# Editing a minibinder against a ferritin-like protein

The target is a ferritin-like domain-containing protein from a Geodermatophilaceae bacterium. Its site is a mostly helical surface that mixes nonpolar side chains, such as Val134, Leu147, Leu150 and Leu155, with charged ones, such as Lys143, Asp152 and Arg161.

Target sequence: MRGCSDERRRIASGAPEPSIAGDAWRGGRAGPVVSEAEIEGLQAALRAEHSAIWGYGIVGSSISPETRSVVRDIDAAHRARRDELADLIRLRGSDPDPAEANYELPFPVGDPAGALQLAALLEAGVAQGYAFAVSQATTQRAKGFALAALTDAALRQTSWRQLSGVAPVTPEFPGL

The starting design was a 67-residue minibinder that met this surface with two helices.

Starting sequence: MTIEEFLEILTEVAEALFEEMIENAAKKDMTPEEKEEKIKEFWEDMRDYFFNAVLEFIEKQEKKRKQ

The predicted pose of the binder on its target:
Amino acid sequence: MRGCSDERRRIASGAPEPSIAGDAWRGGRAGPVVSEAEIEGLQAALRAEHSAIWGYGIVGSSISPETRSVVRDIDAAHRARRDELADLIRLRGSDPDPAEANYELPFPVGDPAGALQLAALLEAGVAQGYAFAVSQATTQRAKGFALAALTDAALRQTSWRQLSGVAPVTPEFPGL
Amino acid sequence: MTIEEFLEILTEVAEALFEEMIENAAKKDMTPEEKEEKIKEFWEDMRDYFFNAVLEFIEKQEKKRKQ
């Protein structure tokens, strides 16, 4: 019985509250209220993820064959983060922002070098979105989620920059 | 110092370590699959360091604002 209690305490603190529902949350308890700023932070990260998912489609079409497996895994990771952001936003009583109908590239992408540069730029934008989300977070769940996602984006950006061998690309980031 | 400036410092350290790893992989004539595994290992190895460094930075900034 006690064997899971210490690990369960850490695991249970990460588990969703069973009574979290819009009406029950508003009517039952006022203590753990999620701020509008936290929701806006999550939405900014979500918009960055929407841009990254769009951009990784273009990266995947232009990246060298040797790198396609890594790109596919990163695309899946961004999609997983997008879905979790949507869930976090809904749990907080808001509607997740939709992806834009169209995005624009900041520069032409038609070869592997351009694909690497775009990938680095996308991860930079995602990291900026999550850095903002961390700054606005008032709950440990949102802060921990955004910090983990920020960490992943920053490390992927590091890798893309080094693989490209090129200094930071153009200053404009699409949709951000 | 802003979080963005702090992140730039951390990424400069990570970039140096990643560059070393890529150079070693090139010396060993690794296959694309082996390089992919090394890249993913790099991310896993660095994740806790990076996460905890940023968390500590944020907590120090919040502590200063409360004083």

All structures here were modeled, so every effect on binding is a prediction and not a measurement. Each round edited the incumbent, the best design so far, and was compared with it.

## Round 1: F50L

Phe50, on binder helix 2, lay against the target's Thr151, Ala154 and Leu155. Changing it to leucine was predicted to be very harmful. No reliable binding arrangement emerged, perhaps because leucine, though nonpolar, could not cover the same area as a flat ring.

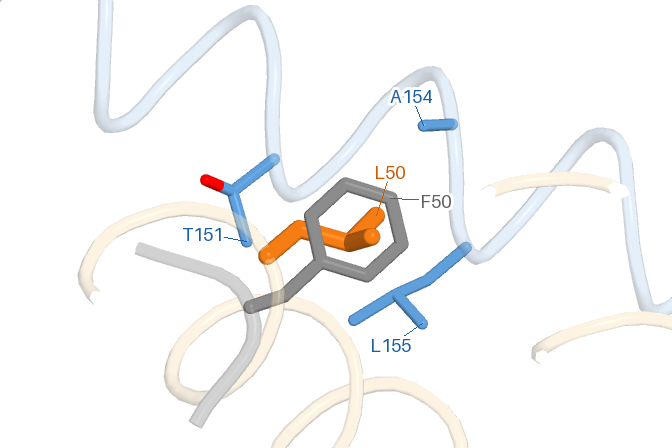
F50L laid onto the earlier pose near target Thr151, Ala154 and Leu155, with the old side chain gray, the new one orange and target residues blue. Throughout, dashed lines are the polar contacts of just the one model drawn; the text goes by what most predictions agree on, which may be fewer bonds.

## Round 2: I58V

Ile58, farther along binder helix 2, rested on the target's Val134. With valine there, computed binding went up, and this became the incumbent. The same contact survived with one carbon fewer, so the smaller branched side chain may simply have fitted more easily.

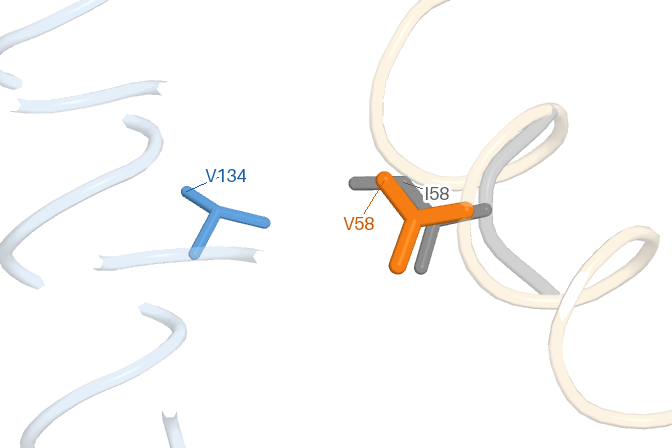
I58V beside the target's Val134.

## Round 3: I9Q

Ile9, on binder helix 1, had no lasting contact with the target. Glutamine in its place sent computed binding sharply down. It made no contact either, but the binder shifted: its Phe18 left the target's Ser159 and Leu163, while its Thr11 and Trp43 reached target Thr158. These contacts did not explain the size of the loss.

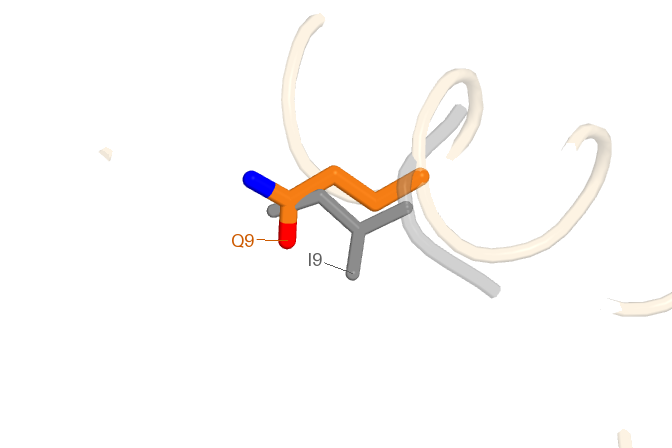
I9Q, with the old binder laid onto the new pose and no target residue close enough to draw.

## Round 4: F18L

Phe18, on binder helix 1, covered the target's Ser159, Gln162 and Leu163. Leucine was predicted to be harmful. It kept only Gln162, and the binder moved, losing its contacts with target Glu66 and Val70. The ring's greater reach had probably helped seat this end.

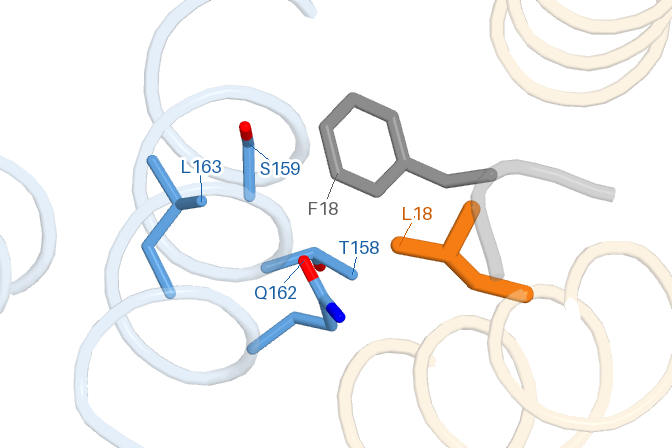
F18L with target Thr158, Ser159, Gln162 and Leu163.

## Round 5: I9Q/E12Q/V54I

The binder's Ile9 and Glu12 had no steady partners, and its Val54 touched the target's Leu147. Together, the three edits were predicted to be helpful, and they joined I58V in the new incumbent.

In a shifted pose, binder Ile54 met target Leu150, Gln12 grazed target Arg161, and Gln9 stayed free. The binder's Thr11 gained hydrogen bonds to target Gln157 and Thr158, while its Phe18 left Ser159 and Leu163. Isoleucine's extra carbon may have improved the nonpolar fit, but no edit could be credited individually. Since I9Q alone had fared badly, its effect apparently depended on the accompanying edits.

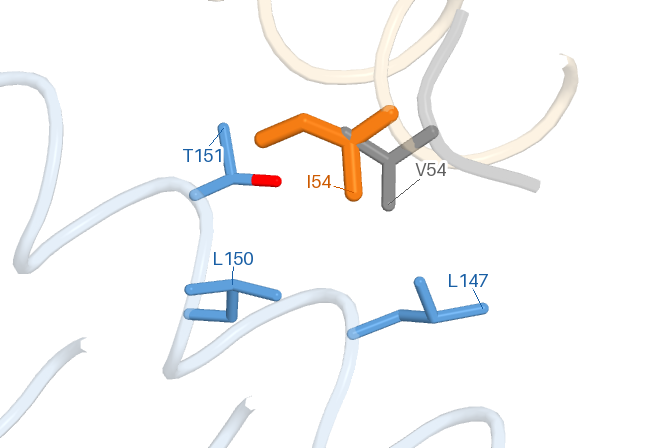
V54I among the target's Leu147, Leu150 and Thr151.

## Round 6: I3L/A16G/R47K

Binder Ile3 touched target Ala131, and Ala16 had no steady partner. Binder Arg47 formed a salt bridge, a pairing of opposite charges, with target Asp152 and leaned on Leu155. Computed binding fell steeply with these edits, and the complex could not be modeled with confidence. Glycine may have loosened helix 1, though the three effects could not be separated.

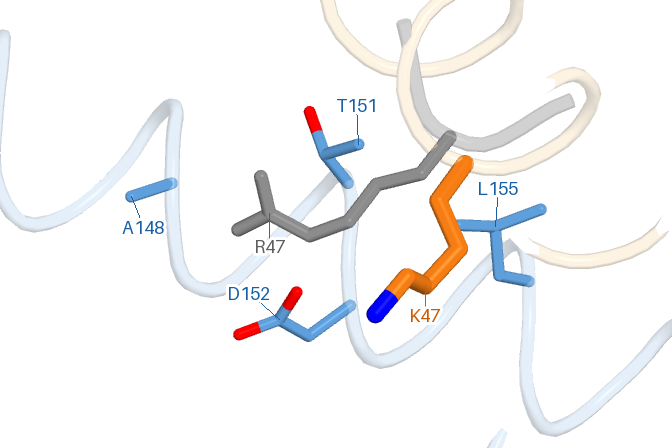
R47K laid onto the earlier pose near target Ala148, Thr151, Asp152 and Leu155.

## Round 7: E15G/F18Y/W43E

The binder's Glu15 paired with target Arg161, its Phe18 touched Gln162, and its Trp43 spanned Leu155, Thr158 and Ser159. The combination was predicted to be very harmful. Binder Gly15 made a backbone hydrogen bond to Gln162 and Tyr18 still touched that residue, but Glu43 only skimmed Leu155 and Ser159. The pose moved, and binder Thr11 lost its hydrogen bonds. Giving up both a salt bridge and a broad ring was the likely cost.

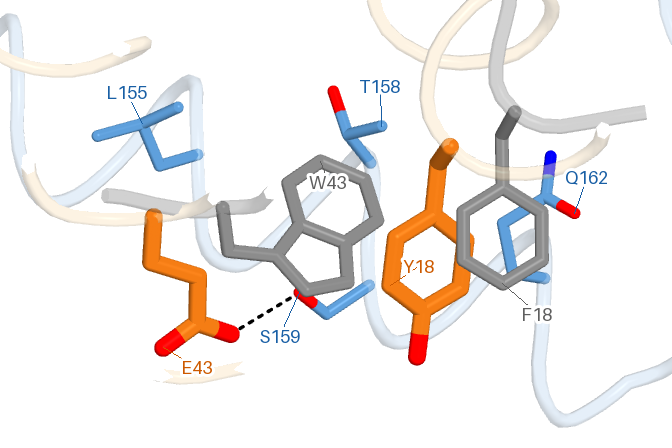
W43E and F18Y with target Leu155, Thr158, Ser159 and Gln162.

## Round 8: T11I/V13Y/R47K

Binder Thr11 hydrogen-bonded to target Gln157 and Thr158, Val13 had no regular contact, and Arg47 held target Asp152 and Leu155. This set was predicted to be harmless but brought no gain, so the incumbent stayed. Binder Ile11 lay against Gln157, Thr158 and Arg161, and Tyr13 reached target Phe173. Lys47 kept both of arginine's partners, suggesting that either positive side chain could serve and that R47K was not the main problem in round 6.

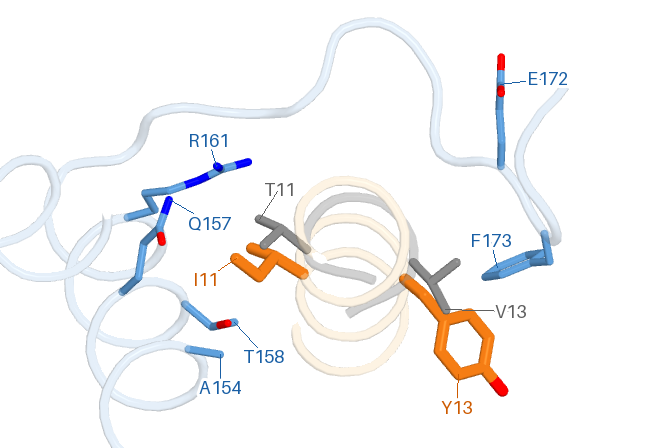
T11I and V13Y with target Gln157, Thr158, Arg161 and Phe173.

## Round 9: L55E

Leu55, on binder helix 2, only brushed the target's Leu147. Computed binding went down with glutamate. The light contact remained, while binder Thr11 lost its hydrogen bond to target Gln157. A charge beside a nonpolar patch may have been unfavorable, although so faint a contact offered little explanation.

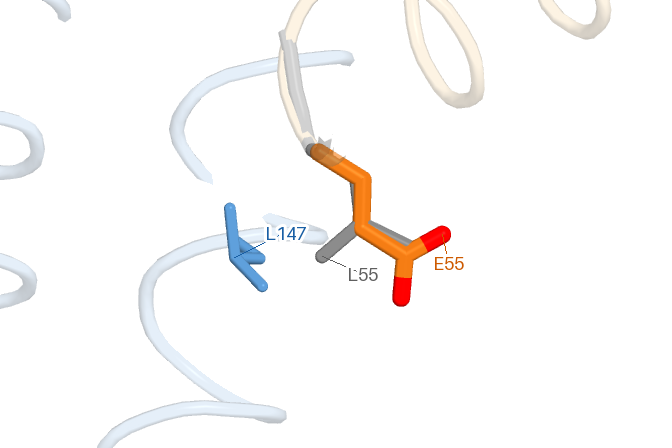
L55E near target Leu147, with the old binder laid onto the new pose.

## Round 10: F50Y

The binder's Phe50 now sat on target Ala154 and Leu155. Tyrosine left computed binding essentially unchanged and was not carried forward. It preserved both contacts and added a hydrogen bond to target Thr158. Set beside F50L, this suggested that the ring mattered and the hydroxyl added little.

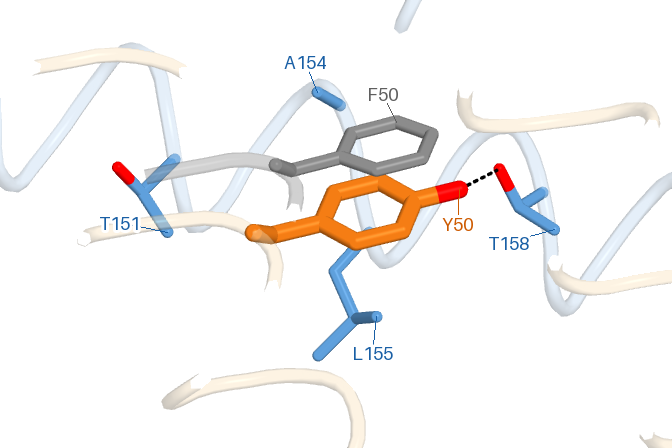
F50Y with the target's Thr151, Ala154, Leu155 and Thr158.

## Round 11: F50R/L55I/V58A

On binder helix 2, Phe50 covered target Ala154 and Leu155, Leu55 grazed Leu147, and Val58 met Val134. These replacements were predicted to be severely harmful, leaving no dependable pose. Trading the ring for a charge was a plausible cause, and alanine may also have been too short to reach Val134.

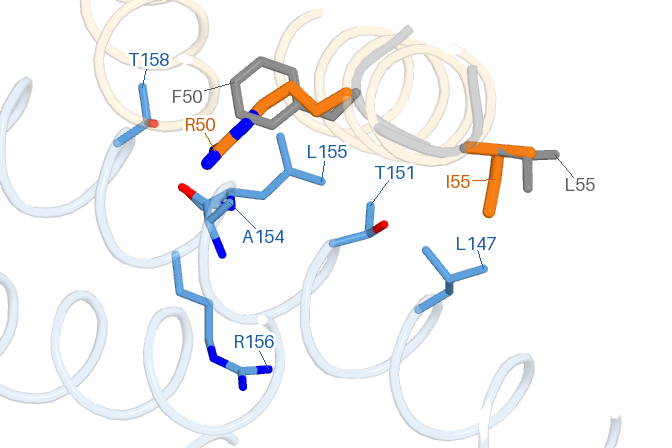
F50R and L55I laid onto the earlier pose near target Leu147, Ala154 and Leu155.

## Round 12: W43F

Trp43, on binder helix 2, stretched across the target's Leu155, Thr158 and Ser159. With phenylalanine, computed binding dropped a long way, and the binder's placement became uncertain. Being aromatic was apparently not enough here, and tryptophan's larger double ring was probably needed to span this surface.

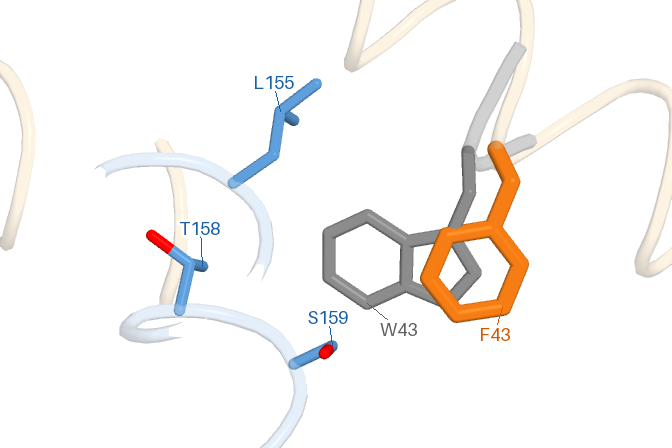
W43F laid onto the earlier pose by target Leu155, Thr158 and Ser159.

## Round 13: F50K/L55A/E59M

Binder Phe50 rested on target Ala154 and Leu155, Leu55 lightly touched Leu147, and Glu59 had no consistent partner. The trio was predicted to be very harmful and yielded no trustworthy complex. Lysine facing nonpolar residues would be a poor substitute for the ring, though the other edits could have contributed.

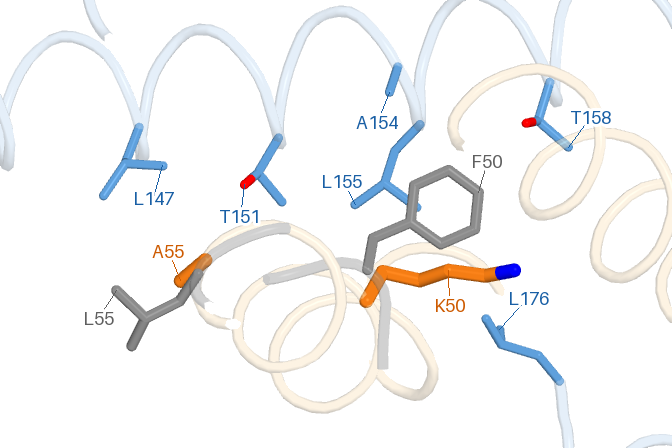
F50K and L55A with target Leu147, Thr151, Ala154 and Leu155.

## Round 14: E15R/F18T/M46F

The binder's Glu15 bridged to target Arg161, its Phe18 lay on Gln162, and its Met46 skimmed Leu155. After these edits, computed binding went far down, with no convincing pose. Arginine at position 15 may have turned attraction to Arg161 into repulsion, while threonine removed the ring at 18.

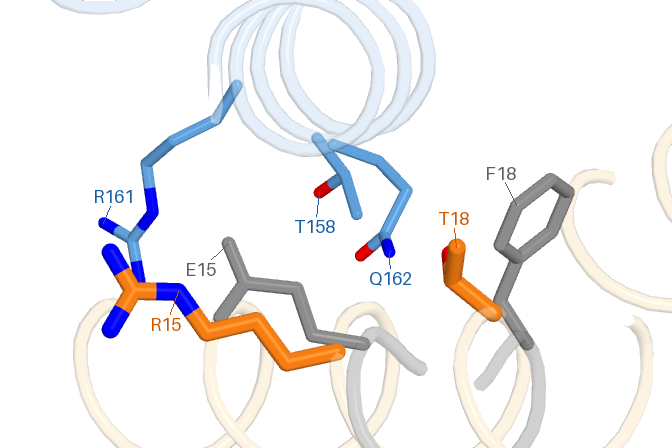
E15R and F18T laid onto the earlier pose near target Thr158, Arg161 and Gln162.

## Round 15: L7W/W43L/F51Q

Binder Leu7 brushed target Ala127, Leu150 and Ala154. The binder's Trp43 covered Leu155, Thr158 and Ser159, and its Phe51 touched Leu147 and Thr151. A strongly harmful effect was predicted, and the binder could not be placed reliably. Losing Trp43 might have been enough, given round 12, so little could be concluded about positions 7 and 51.

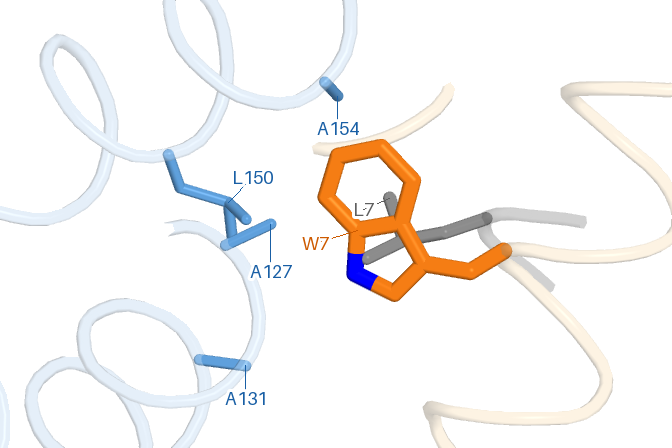
L7W laid onto the earlier pose among target Ala127, Ala131, Leu150 and Ala154.

## Round 16: T11I

Thr11, on binder helix 1, hydrogen-bonded to the target's Gln157 and Thr158. Isoleucine alone was predicted to be harmless, with no real gain, and the incumbent stood. It nestled against Gln157, Thr158 and Arg161, while binder Phe51 picked up target Ala148. Close nonpolar contact seemingly made up for the lost hydrogen bonds.

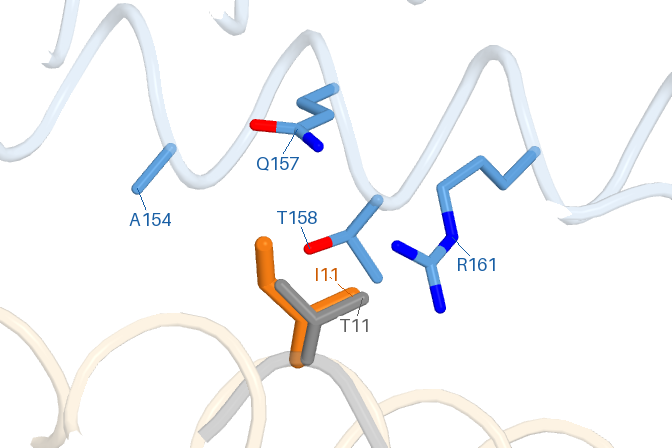
T11I with target Ala154, Gln157, Thr158 and Arg161.

## Round 17: E15A

The binder's Glu15 formed a salt bridge with the target's Arg161. Alanine brought computed binding down sharply. It only grazed target Thr158 and Gln162, and binder Thr11 lost its bond to Gln157. This isolated edit pointed to the charge pair as an important anchor, consistent with rounds 7 and 14.

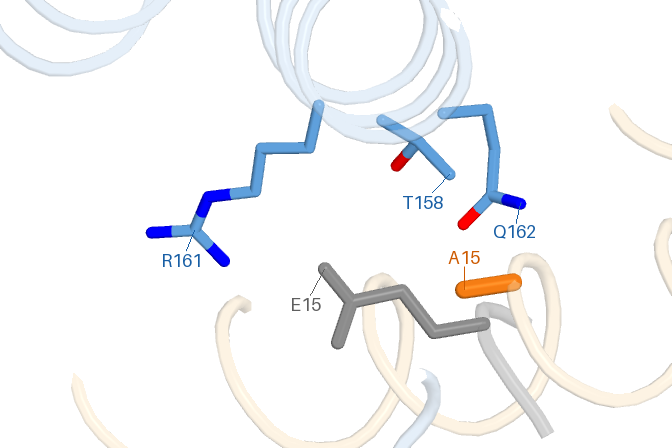
E15A near the target's Thr158, Arg161 and Gln162.

## Round 18: L7Y/F18R/F50M

Binder Leu7 lightly contacted target Ala127, Leu150 and Ala154. The binder's Phe18 met Gln162, and its Phe50 covered Ala154 and Leu155. The edits were predicted to be highly harmful.

Binder Tyr7 touched target Ala127, Ala131 and Leu150 and hydrogen-bonded to the Gln128 backbone, and binder Arg18 hydrogen-bonded to Gln162. However, Met50 kept only Leu155, the pose shifted, and binder Thr11 lost its hold on Gln157 and Thr158. The new bonds probably could not offset the loss of two rings.

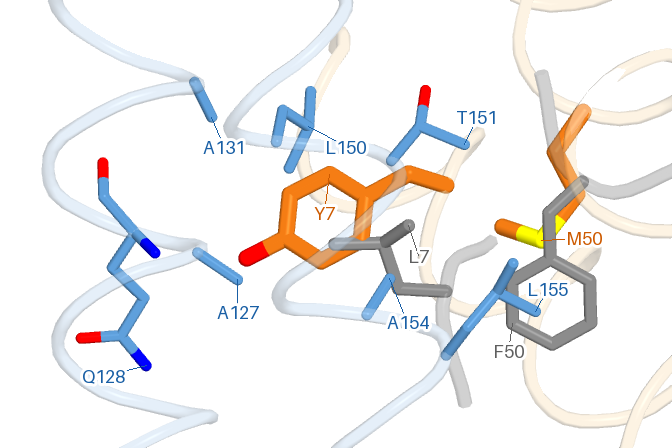
L7Y and F50M with target Ala127, Gln128, Ala131, Leu150, Ala154 and Leu155.

## The final design

The best design was the incumbent from round 5, carrying I9Q/E12Q/V54I/I58V. Its computed binding was far above that of the start, and its interface was modeled with confidence.

Final sequence: MTIEEFLEQLTQVAEALFEEMIENAAKKDMTPEEKEEKIKEFWEDMRDYFFNAILEFVEKQEKKRKQ

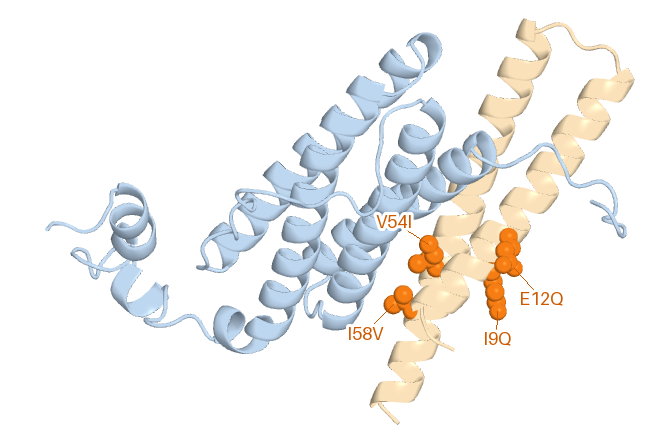
The whole final complex, with the target pale blue, the binder pale orange and side chains that differ from the start as orange spheres.

## What this target wants

The predictions favored large aromatics around the target's Leu155: tryptophan at binder position 43 and phenylalanine or tyrosine at 50. At binder position 18, phenylalanine beside target Gln162 did better than leucine. Binder Ile3, Phe51, Ile54 and Val58 extended the nonpolar contact over target Ala131, Leu147, Leu150 and Val134, with valine preferred to isoleucine at 58.

Complementary charges bordered this core. Binder Glu15, paired with target Arg161, had the clearest support, and position 47 accepted arginine or lysine opposite Asp152. Binder Glu8 and Glu62 paired with target Arg161 and Lys143 but were never varied. Binder position 11 took either threonine or isoleucine.

The predictions argued against shrinking the rings at 18, 43 or 50, removing the negative charge at 15, or placing glutamate at 55. Extra hydrogen bonds did not guarantee a gain, and even an edit away from the interface was best judged together with the edits around it.